Substitutions in a nanobody against competence protein ComEA

The target is competence protein ComEA from Gammaproteobacteria, possibly a single domain of it.

Target sequence: MIRTICLAALLTLGGMTAANDVASEPTVNINQADAATLAEALHGVGLARAEAIVRYREANGGFMTPEELANVSGIGLATVDRNQARIRVSDEE

Starting nanobody, numbered sequentially rather than by an antibody scheme: QVQLQESGGGLVQAGGSLRLSCAASGSLSSFEAVGWYRQAPGKQREFVAISNAERSRYAGSVKGRFTISRDNAKNTVYLQMNSLEPEDTAVYYCNVYRRRTSYWGQGTQVTVSA

Here is the predicted structure of the unmutated complex.
């Protein structure tokens, strides 16, 4: 009964998926998350590349855009495009 | 929504200079960041420079030679390219970022001859 109501409510809220697209998609703040979290959240980014992301932001004061990830060794714009919906540079966004 | 048009590319000898322009169809001050990328033949598009209101950042291969700037009154982003080398040959793309959305221009060709 409670499980059925929760499923029905989720399906009803799913009819307004525009809000869920922002809230329900797993996103990662590339200026805050640690390397393990980045590697888990970003497709095509293993632990070595995630560590390079952290080193880049520590050396440079953070990313200004998701596309700036392409300045990290081993990460190209194709990888950024694949992860576009998963990447945040600020929690205000 | 946002339209970008690059210009100022061309053929230049190594050691020379070019200034690229990118005209935006909106208020340039509304963008959180502006940038330049490039794509050499047979390669992926790569980062060149990025700027926000506070600071600018450059790819290591262009640092000290290239300068990104903007003129908010003209809604134009610039890339001053000095000490050009054949390795700088590429199509250069303007990029702006606002509200989690990136916008791209169509590119301008830069060719640096030995």
């Amino acid at each position: 009964m409670i499980r059925t109501i929760c499923l029905a409510a989720l399906l009803t809220l799913g009819g307004m998926t525009a809000a869920n697209d922002v809230a329900s998609e797993p996103t990662v703040n590339i200026n805050q998350a640690d390397a393990a979290t980045l590697a888990e959240a970003l497709h095509g980014v293993g632990l070595a590349r995630a560590e390079a992301i952290v080193r880049y932001r520590e050396a440079n004061g953070g990313f200004m855009t998701p596309e700036e990830l392409a300045n990290v060794s081993g990460i190209g714009l194709a990888t950024v495009d694949r992860n576009q919906a998963r990447i945040r540079v600020s929690d205000e966004e | 929504q946002v339209q970008l048009q690059e210009s100022g590319g061309g053929l230049v000898q190594a050691g020379g200079s070019l200034r690229l322009s990118c005209a935006a169809s909106g208020s340039l001050s509304s963008f959180e960041a502006v940038g330049w990328y490039r794509q050499a033949p047979g390669k992926q598009r790569e980062f060149v420079a990025i700027s926000n209101a506070e600071r600018s950042r450059y790819a290591g291969s262009v640092k000290g030679r290239f300068t990104i700037s903007r003129d908010n009154a003209k809604n134009t982003v610039y890339l001053q390219m000095n000490s050009l080398e054949p390795e700088d040959t590429a199509v250069y793309y303007c990029n702006v970022y606002r509200r989690r959305t990136s916008y791209w221009g169509q590119g301008t060709q830069v060719t640096v001859s030995a």

All the structures and binding effects here are computed predictions, not measurements.

The first design changes the nanobody's glutamate 32 to aspartate, arginine 100 to serine and serine 102 to aspartate, which is predicted to be strongly detrimental to binding. Arg100 rests against target Glu93 and Ser102 hydrogen-bonds to target Glu67, while Glu32 has no steady partner. The variant cannot be placed reliably. Removing a positive charge and adding a negative one near two glutamates may be the problem. The starting sequence remains the template, the best design so far.

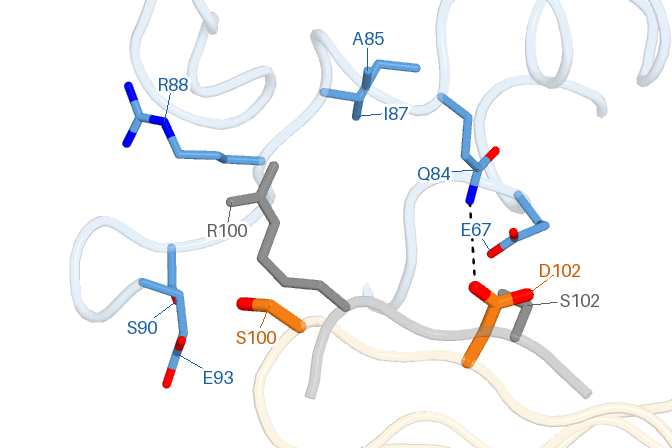
Arginine 100 to serine and serine 102 to aspartate near target Glu67 and Glu93, with old side chains gray, new ones orange and target residues blue. Only one of the repeated predictions is pictured each time, with dashes for its possible hydrogen bonds; some don't hold up in repeat predictions, and the text doesn't count them.

Changing arginine 55 to isoleucine, tyrosine 58 to histidine and arginine 100 to lysine makes predicted binding stronger. In CDR2, Ile55 keeps contact with target Met64 but gives up the hydrogen bond to the target's Gly61 backbone, and His58 loses a faint contact with target Asn71. In CDR3, Lys100 only grazes target Glu92 and Glu93. These are mostly losses, so the contacts do not explain the gain. This design becomes the template.

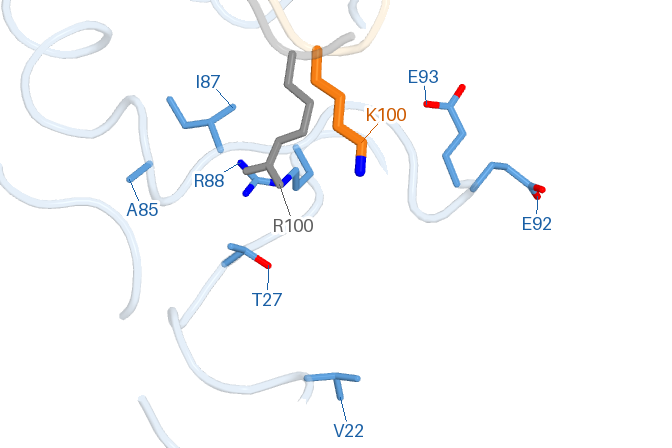
Arginine 100 to lysine, with target Arg88, Glu92 and Glu93.

Asparagine 52 to methionine, isoleucine 55 to leucine and tyrosine 97 to threonine together give a large predicted regression from the template. Asn52 and Ile55 both touch target Met64, and Tyr97 spreads across target Thr65, Pro66 and Val89. No dependable complex emerges. Threonine is probably too small to replace the ring, but the three effects cannot be separated.

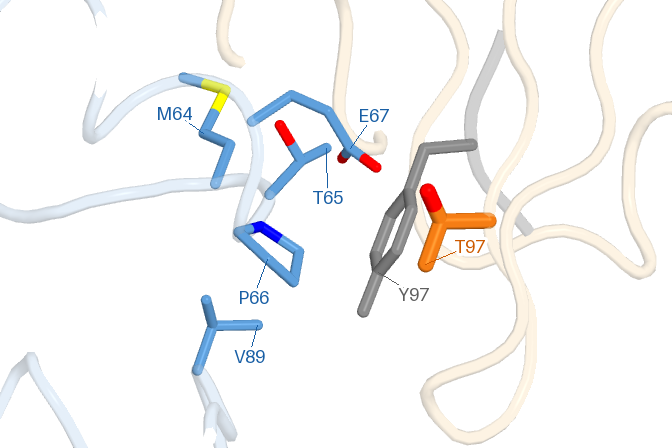
Tyrosine 97 to threonine, with target Thr65, Pro66 and Val89.

As far as predicted binding goes, isoleucine 50 to methionine is strongly detrimental. Either side chain at this CDR2 position meets target Met64, Thr65 and Glu68, so the contacts offer no explanation. Perhaps the branched, less flexible isoleucine fits the space better.

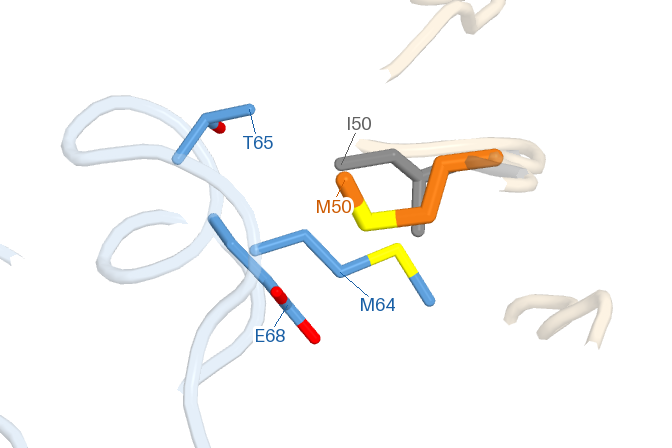
Isoleucine 50 to methionine, with target Met64, Thr65 and Glu68.

Changing arginine 57 to serine, tyrosine 97 to leucine and serine 102 to asparagine makes modelled binding much weaker. In the template, Arg57 hydrogen-bonds to the target backbone at Asn60 and Gly62 and forms a salt bridge with target Glu68. Serine is probably too short to bridge those groups. The Tyr97 ring and the Ser102 link to target Glu67 are disturbed too, and the variant's binding position is uncertain.

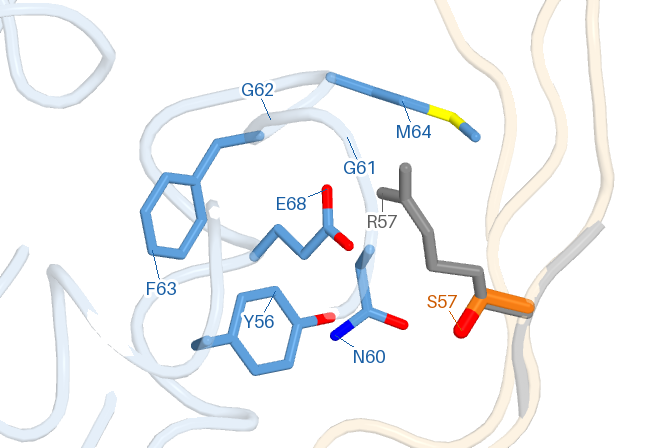
Arginine 57 to serine, overlaid on the earlier design's pose, with target Asn60, Gly62 and Glu68.

Lysine 100 to histidine gives essentially no predicted change from the template. Light contacts with target Glu92 and Glu93 are traded for one with target Arg88, which suggests some tolerance at this position. Lysine stays.

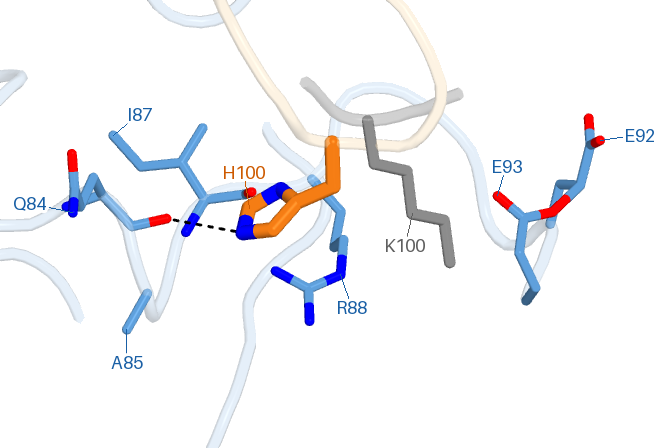
Lysine 100 to histidine, with target Arg88, Glu92 and Glu93.

Arginine 57 to asparagine with histidine 58 to tyrosine is predicted to be beneficial for binding. Asn57 keeps the hydrogen bond to the target's Asn60 backbone, drops the one to Gly62, and replaces the Glu68 salt bridge with a hydrogen bond. The restored Tyr58 bonds through its own backbone to target Asn71, while the nanobody's Phe47 gains contact with target Glu68 and its Ile55 with target Gly61. A compact amide may let CDR2 settle more closely, though neither substitution can be credited alone. Both enter the template.

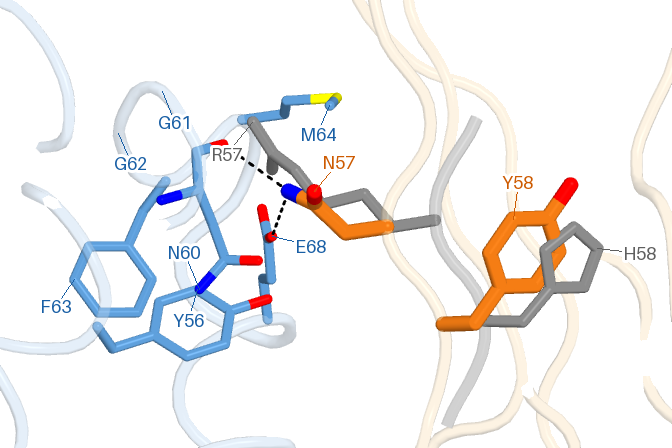
Arginine 57 to asparagine and histidine 58 to tyrosine, with target Asn60, Gly62 and Glu68.

Changing asparagine 52 to leucine and alanine 59 to asparagine makes predicted binding much weaker. Leu52 still touches target Met64, and position 59 still just brushes target Asn71. Nearby, though, the nanobody's Ala33 loses target Met64, Ile55 loses target Gly61, and Asn57 loses its bond to the target's Asn60 backbone. Leucine looks like a natural partner for methionine, but it may displace its neighbors.

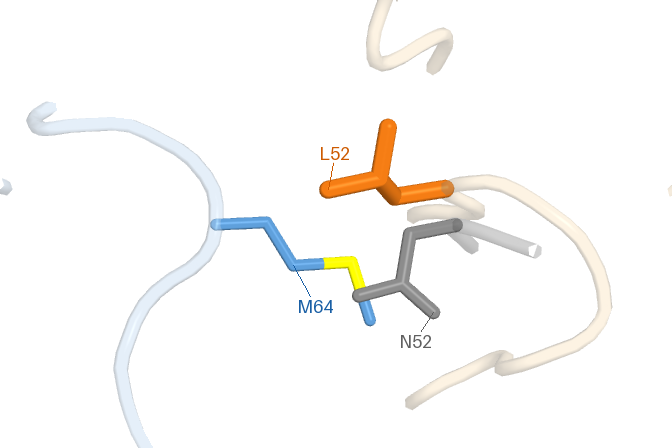
Asparagine 52 to leucine, with target Met64.

Isoleucine 50 to asparagine, serine 51 to valine and alanine 59 to asparagine amount to a large predicted step back from the template. Asn50 gains a hydrogen bond to target Glu68 and keeps Met64, but loses Thr65. Positions 51 and 59 remain marginal contacts, and the nanobody's Phe47 loses target Ala70. The new bond may be poor compensation for isoleucine's nonpolar surface.

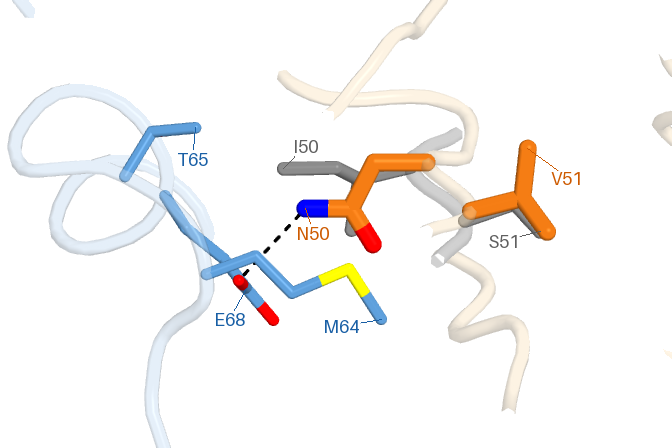
Isoleucine 50 to asparagine and serine 51 to valine, with target Met64, Thr65 and Glu68.

For modelled binding, isoleucine 50 to serine with asparagine 57 to lysine is strongly detrimental. Lys57 forms a salt bridge with target Glu68 and bonds to the target backbone at Gly61 and Gly62 instead of Asn60, and Lys100 pairs with target Glu92. Ser50, however, loses target Thr65 and scarcely reaches Met64 or Glu68. The added charge pairs apparently cannot make up for the gap, although lysine's own effect is unknown.

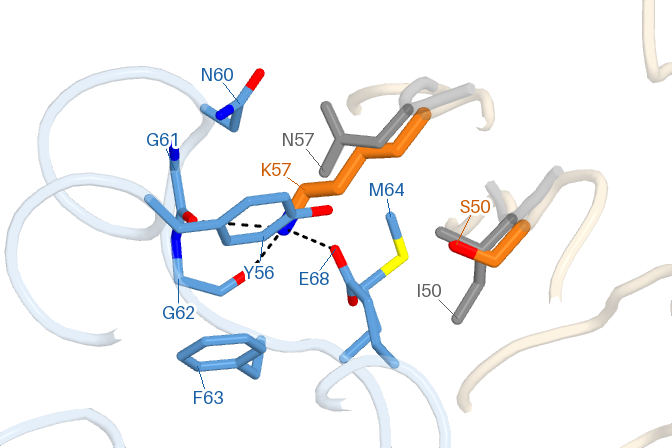
Asparagine 57 to lysine and isoleucine 50 to serine, with target Gly61, Gly62, Met64 and Glu68.

Changing serine 51 to isoleucine, isoleucine 55 to valine and tyrosine 58 to threonine is expected to make binding much weaker. Ile51 adds no firm contact, the shorter Val55 leaves target Gly61 and only skims Met64, and Thr58 lacks the backbone bond to target Asn71. Asn57 also loses its bond to the target's Asn60 backbone, suggesting that CDR2 loosens as a whole.

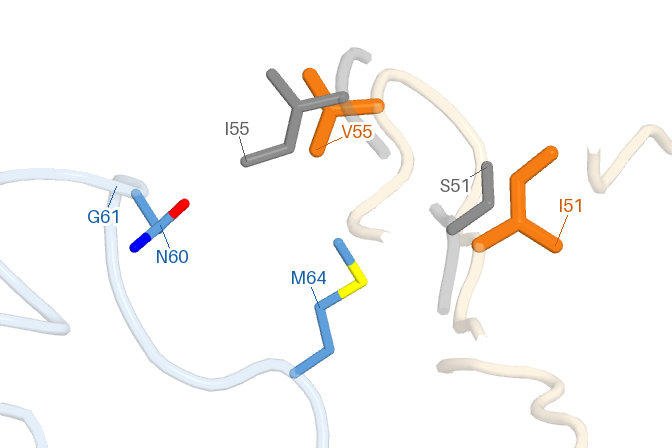
Isoleucine 55 to valine and serine 51 to isoleucine, with target Asn60, Gly61 and Met64.

Alanine 33 to isoleucine, tyrosine 97 to asparagine and arginine 99 to asparagine give a large predicted regression from the template. Ala33, in CDR1, touches target Met64, Tyr97 covers target Thr65, Pro66 and Val89, and Arg99 has no regular partner. The variant has no trustworthy placement. Crowding at 33 and loss of the ring at 97 are both plausible causes.

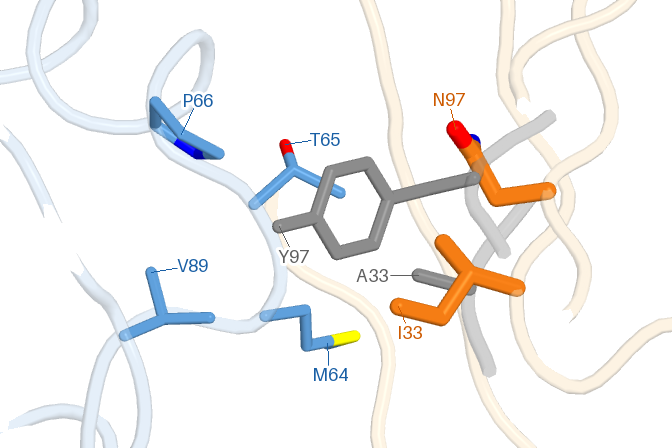
Tyrosine 97 to asparagine and alanine 33 to isoleucine, with target Met64, Thr65, Pro66 and Val89.

Serine 51 to asparagine, asparagine 52 to threonine and serine 102 to valine are together predicted to be strongly detrimental to binding. The first two sit by target Met64, and valine lacks the hydroxyl that Ser102 offers target Glu67. With no reliable complex to inspect, the cause remains open.

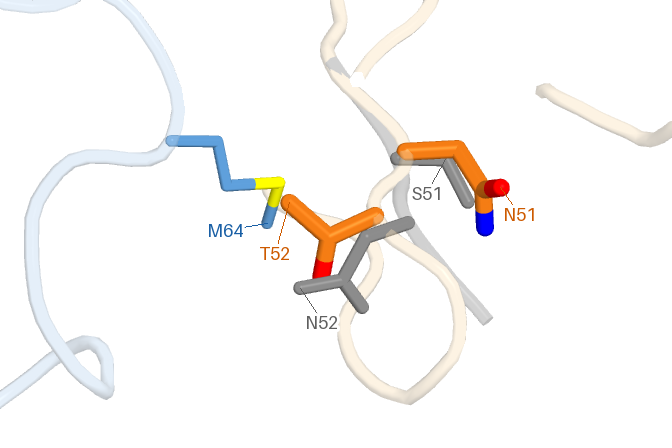
Asparagine 52 to threonine and serine 51 to asparagine, overlaid on the earlier design's pose, with target Met64.

Asparagine 52 to methionine on its own makes predicted binding much weaker. Asn52 lies against target Met64, and this single substitution is enough to leave the nanobody without a convincing placement. Alongside the leucine and threonine designs, it suggests that the site needs asparagine's particular shape or polarity.

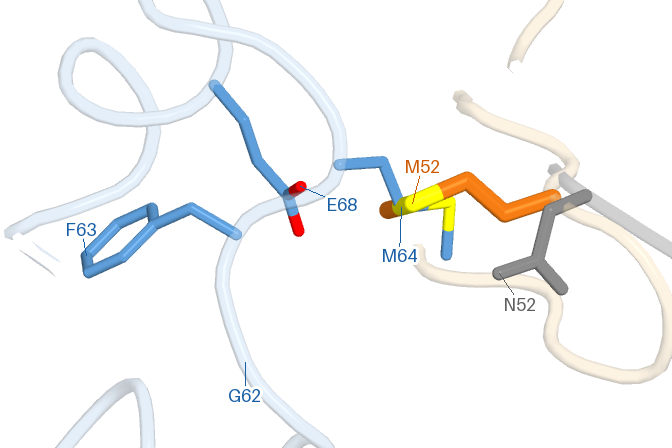
Asparagine 52 to methionine, overlaid on the earlier design's pose, with target Gly62, Met64 and Glu68.

Isoleucine 55 to arginine is a predicted improvement on the template. Arg55 keeps isoleucine's contacts with target Gly61 and Met64 and adds hydrogen bonds to the target backbone at Asn60, Gly61 and Gly62. Its long stem supplies packing, while its guanidinium group suits the loop's carbonyls. Elsewhere, Lys100 gains a salt bridge with target Glu93 and Ala33 loses target Met64. The starting Arg55 bonded only to Gly61, so the shorter neighbor at 57 may now leave it more room. This design becomes the template.

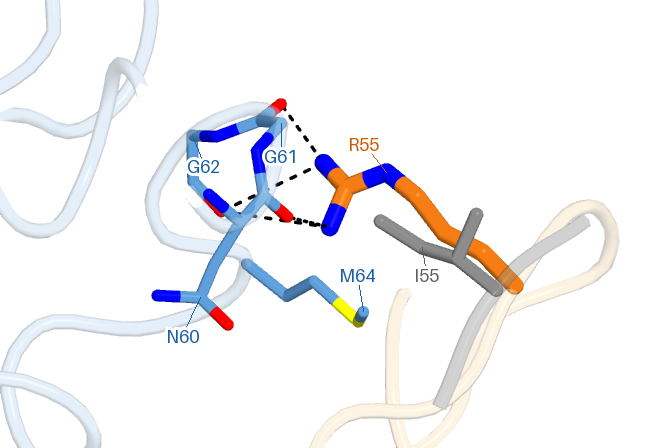
Isoleucine 55 to arginine, with target Asn60, Gly61, Gly62 and Met64.

As far as predicted binding goes, tyrosine 58 to serine is detrimental. The backbone hydrogen bond to target Asn71 fades to a slight touch. Since histidine and threonine also lack that bond, the tyrosine side chain may help position the nanobody's backbone. Tyr58 stays.

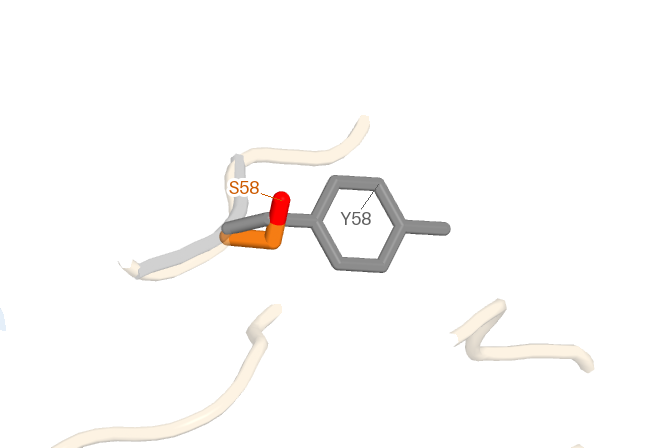
Tyrosine 58 to serine, with no target residue close enough to be drawn.

The best design overall is the template with Arg55 restored. It has a confidently modelled interface and is predicted to bind far better than the start. Since positions 55 and 58 have reverted, it differs only by arginine 57 to asparagine and arginine 100 to lysine.

Final sequence: QVQLQESGGGLVQAGGSLRLSCAASGSLSSFEAVGWYRQAPGKQREFVAISNAERSNYAGSVKGRFTISRDNAKNTVYLQMNSLEPEDTAVYYCNVYRRKTSYWGQGTQVTVSA

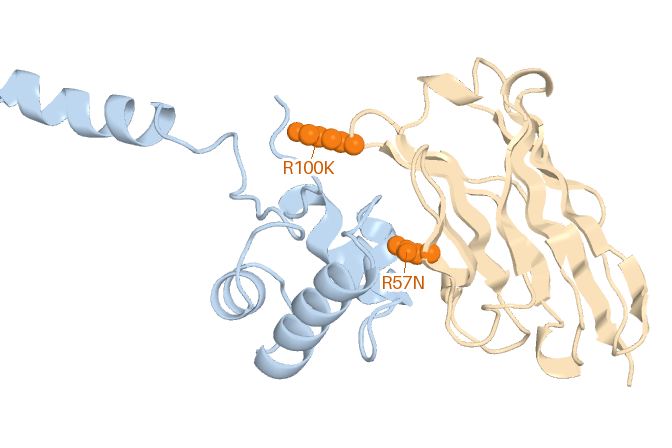
The final complex, with the target pale blue, the nanobody pale orange and the side chains that differ from the start as orange spheres.

For this target, the predictions favor a closely fitted CDR2. Around target Met64, they prefer branched, nonpolar Ile50 and the small amide of Asn52. The target backbone from Asn60 to Gly62 suits hydrogen-bond donors, with long Arg55 beside short Asn57, which also reaches target Glu68. Tyr58 supports the backbone bond to target Asn71.

In CDR3, the predictions favor keeping the Tyr97 ring over target Thr65, Pro66 and Val89 and the Ser102 hydroxyl at target Glu67, though neither is tested alone. Position 100 accepts lysine or histidine. Framework residues Tyr37, Arg45 and Phe47 are never varied, but between them they cover target Glu67, Glu68, Ala70, Asn71 and Leu77. The predictions argue against longer or polar replacements at 50, hydrophobic ones at 52, small side chains at 58, and trading close packing for extra salt bridges.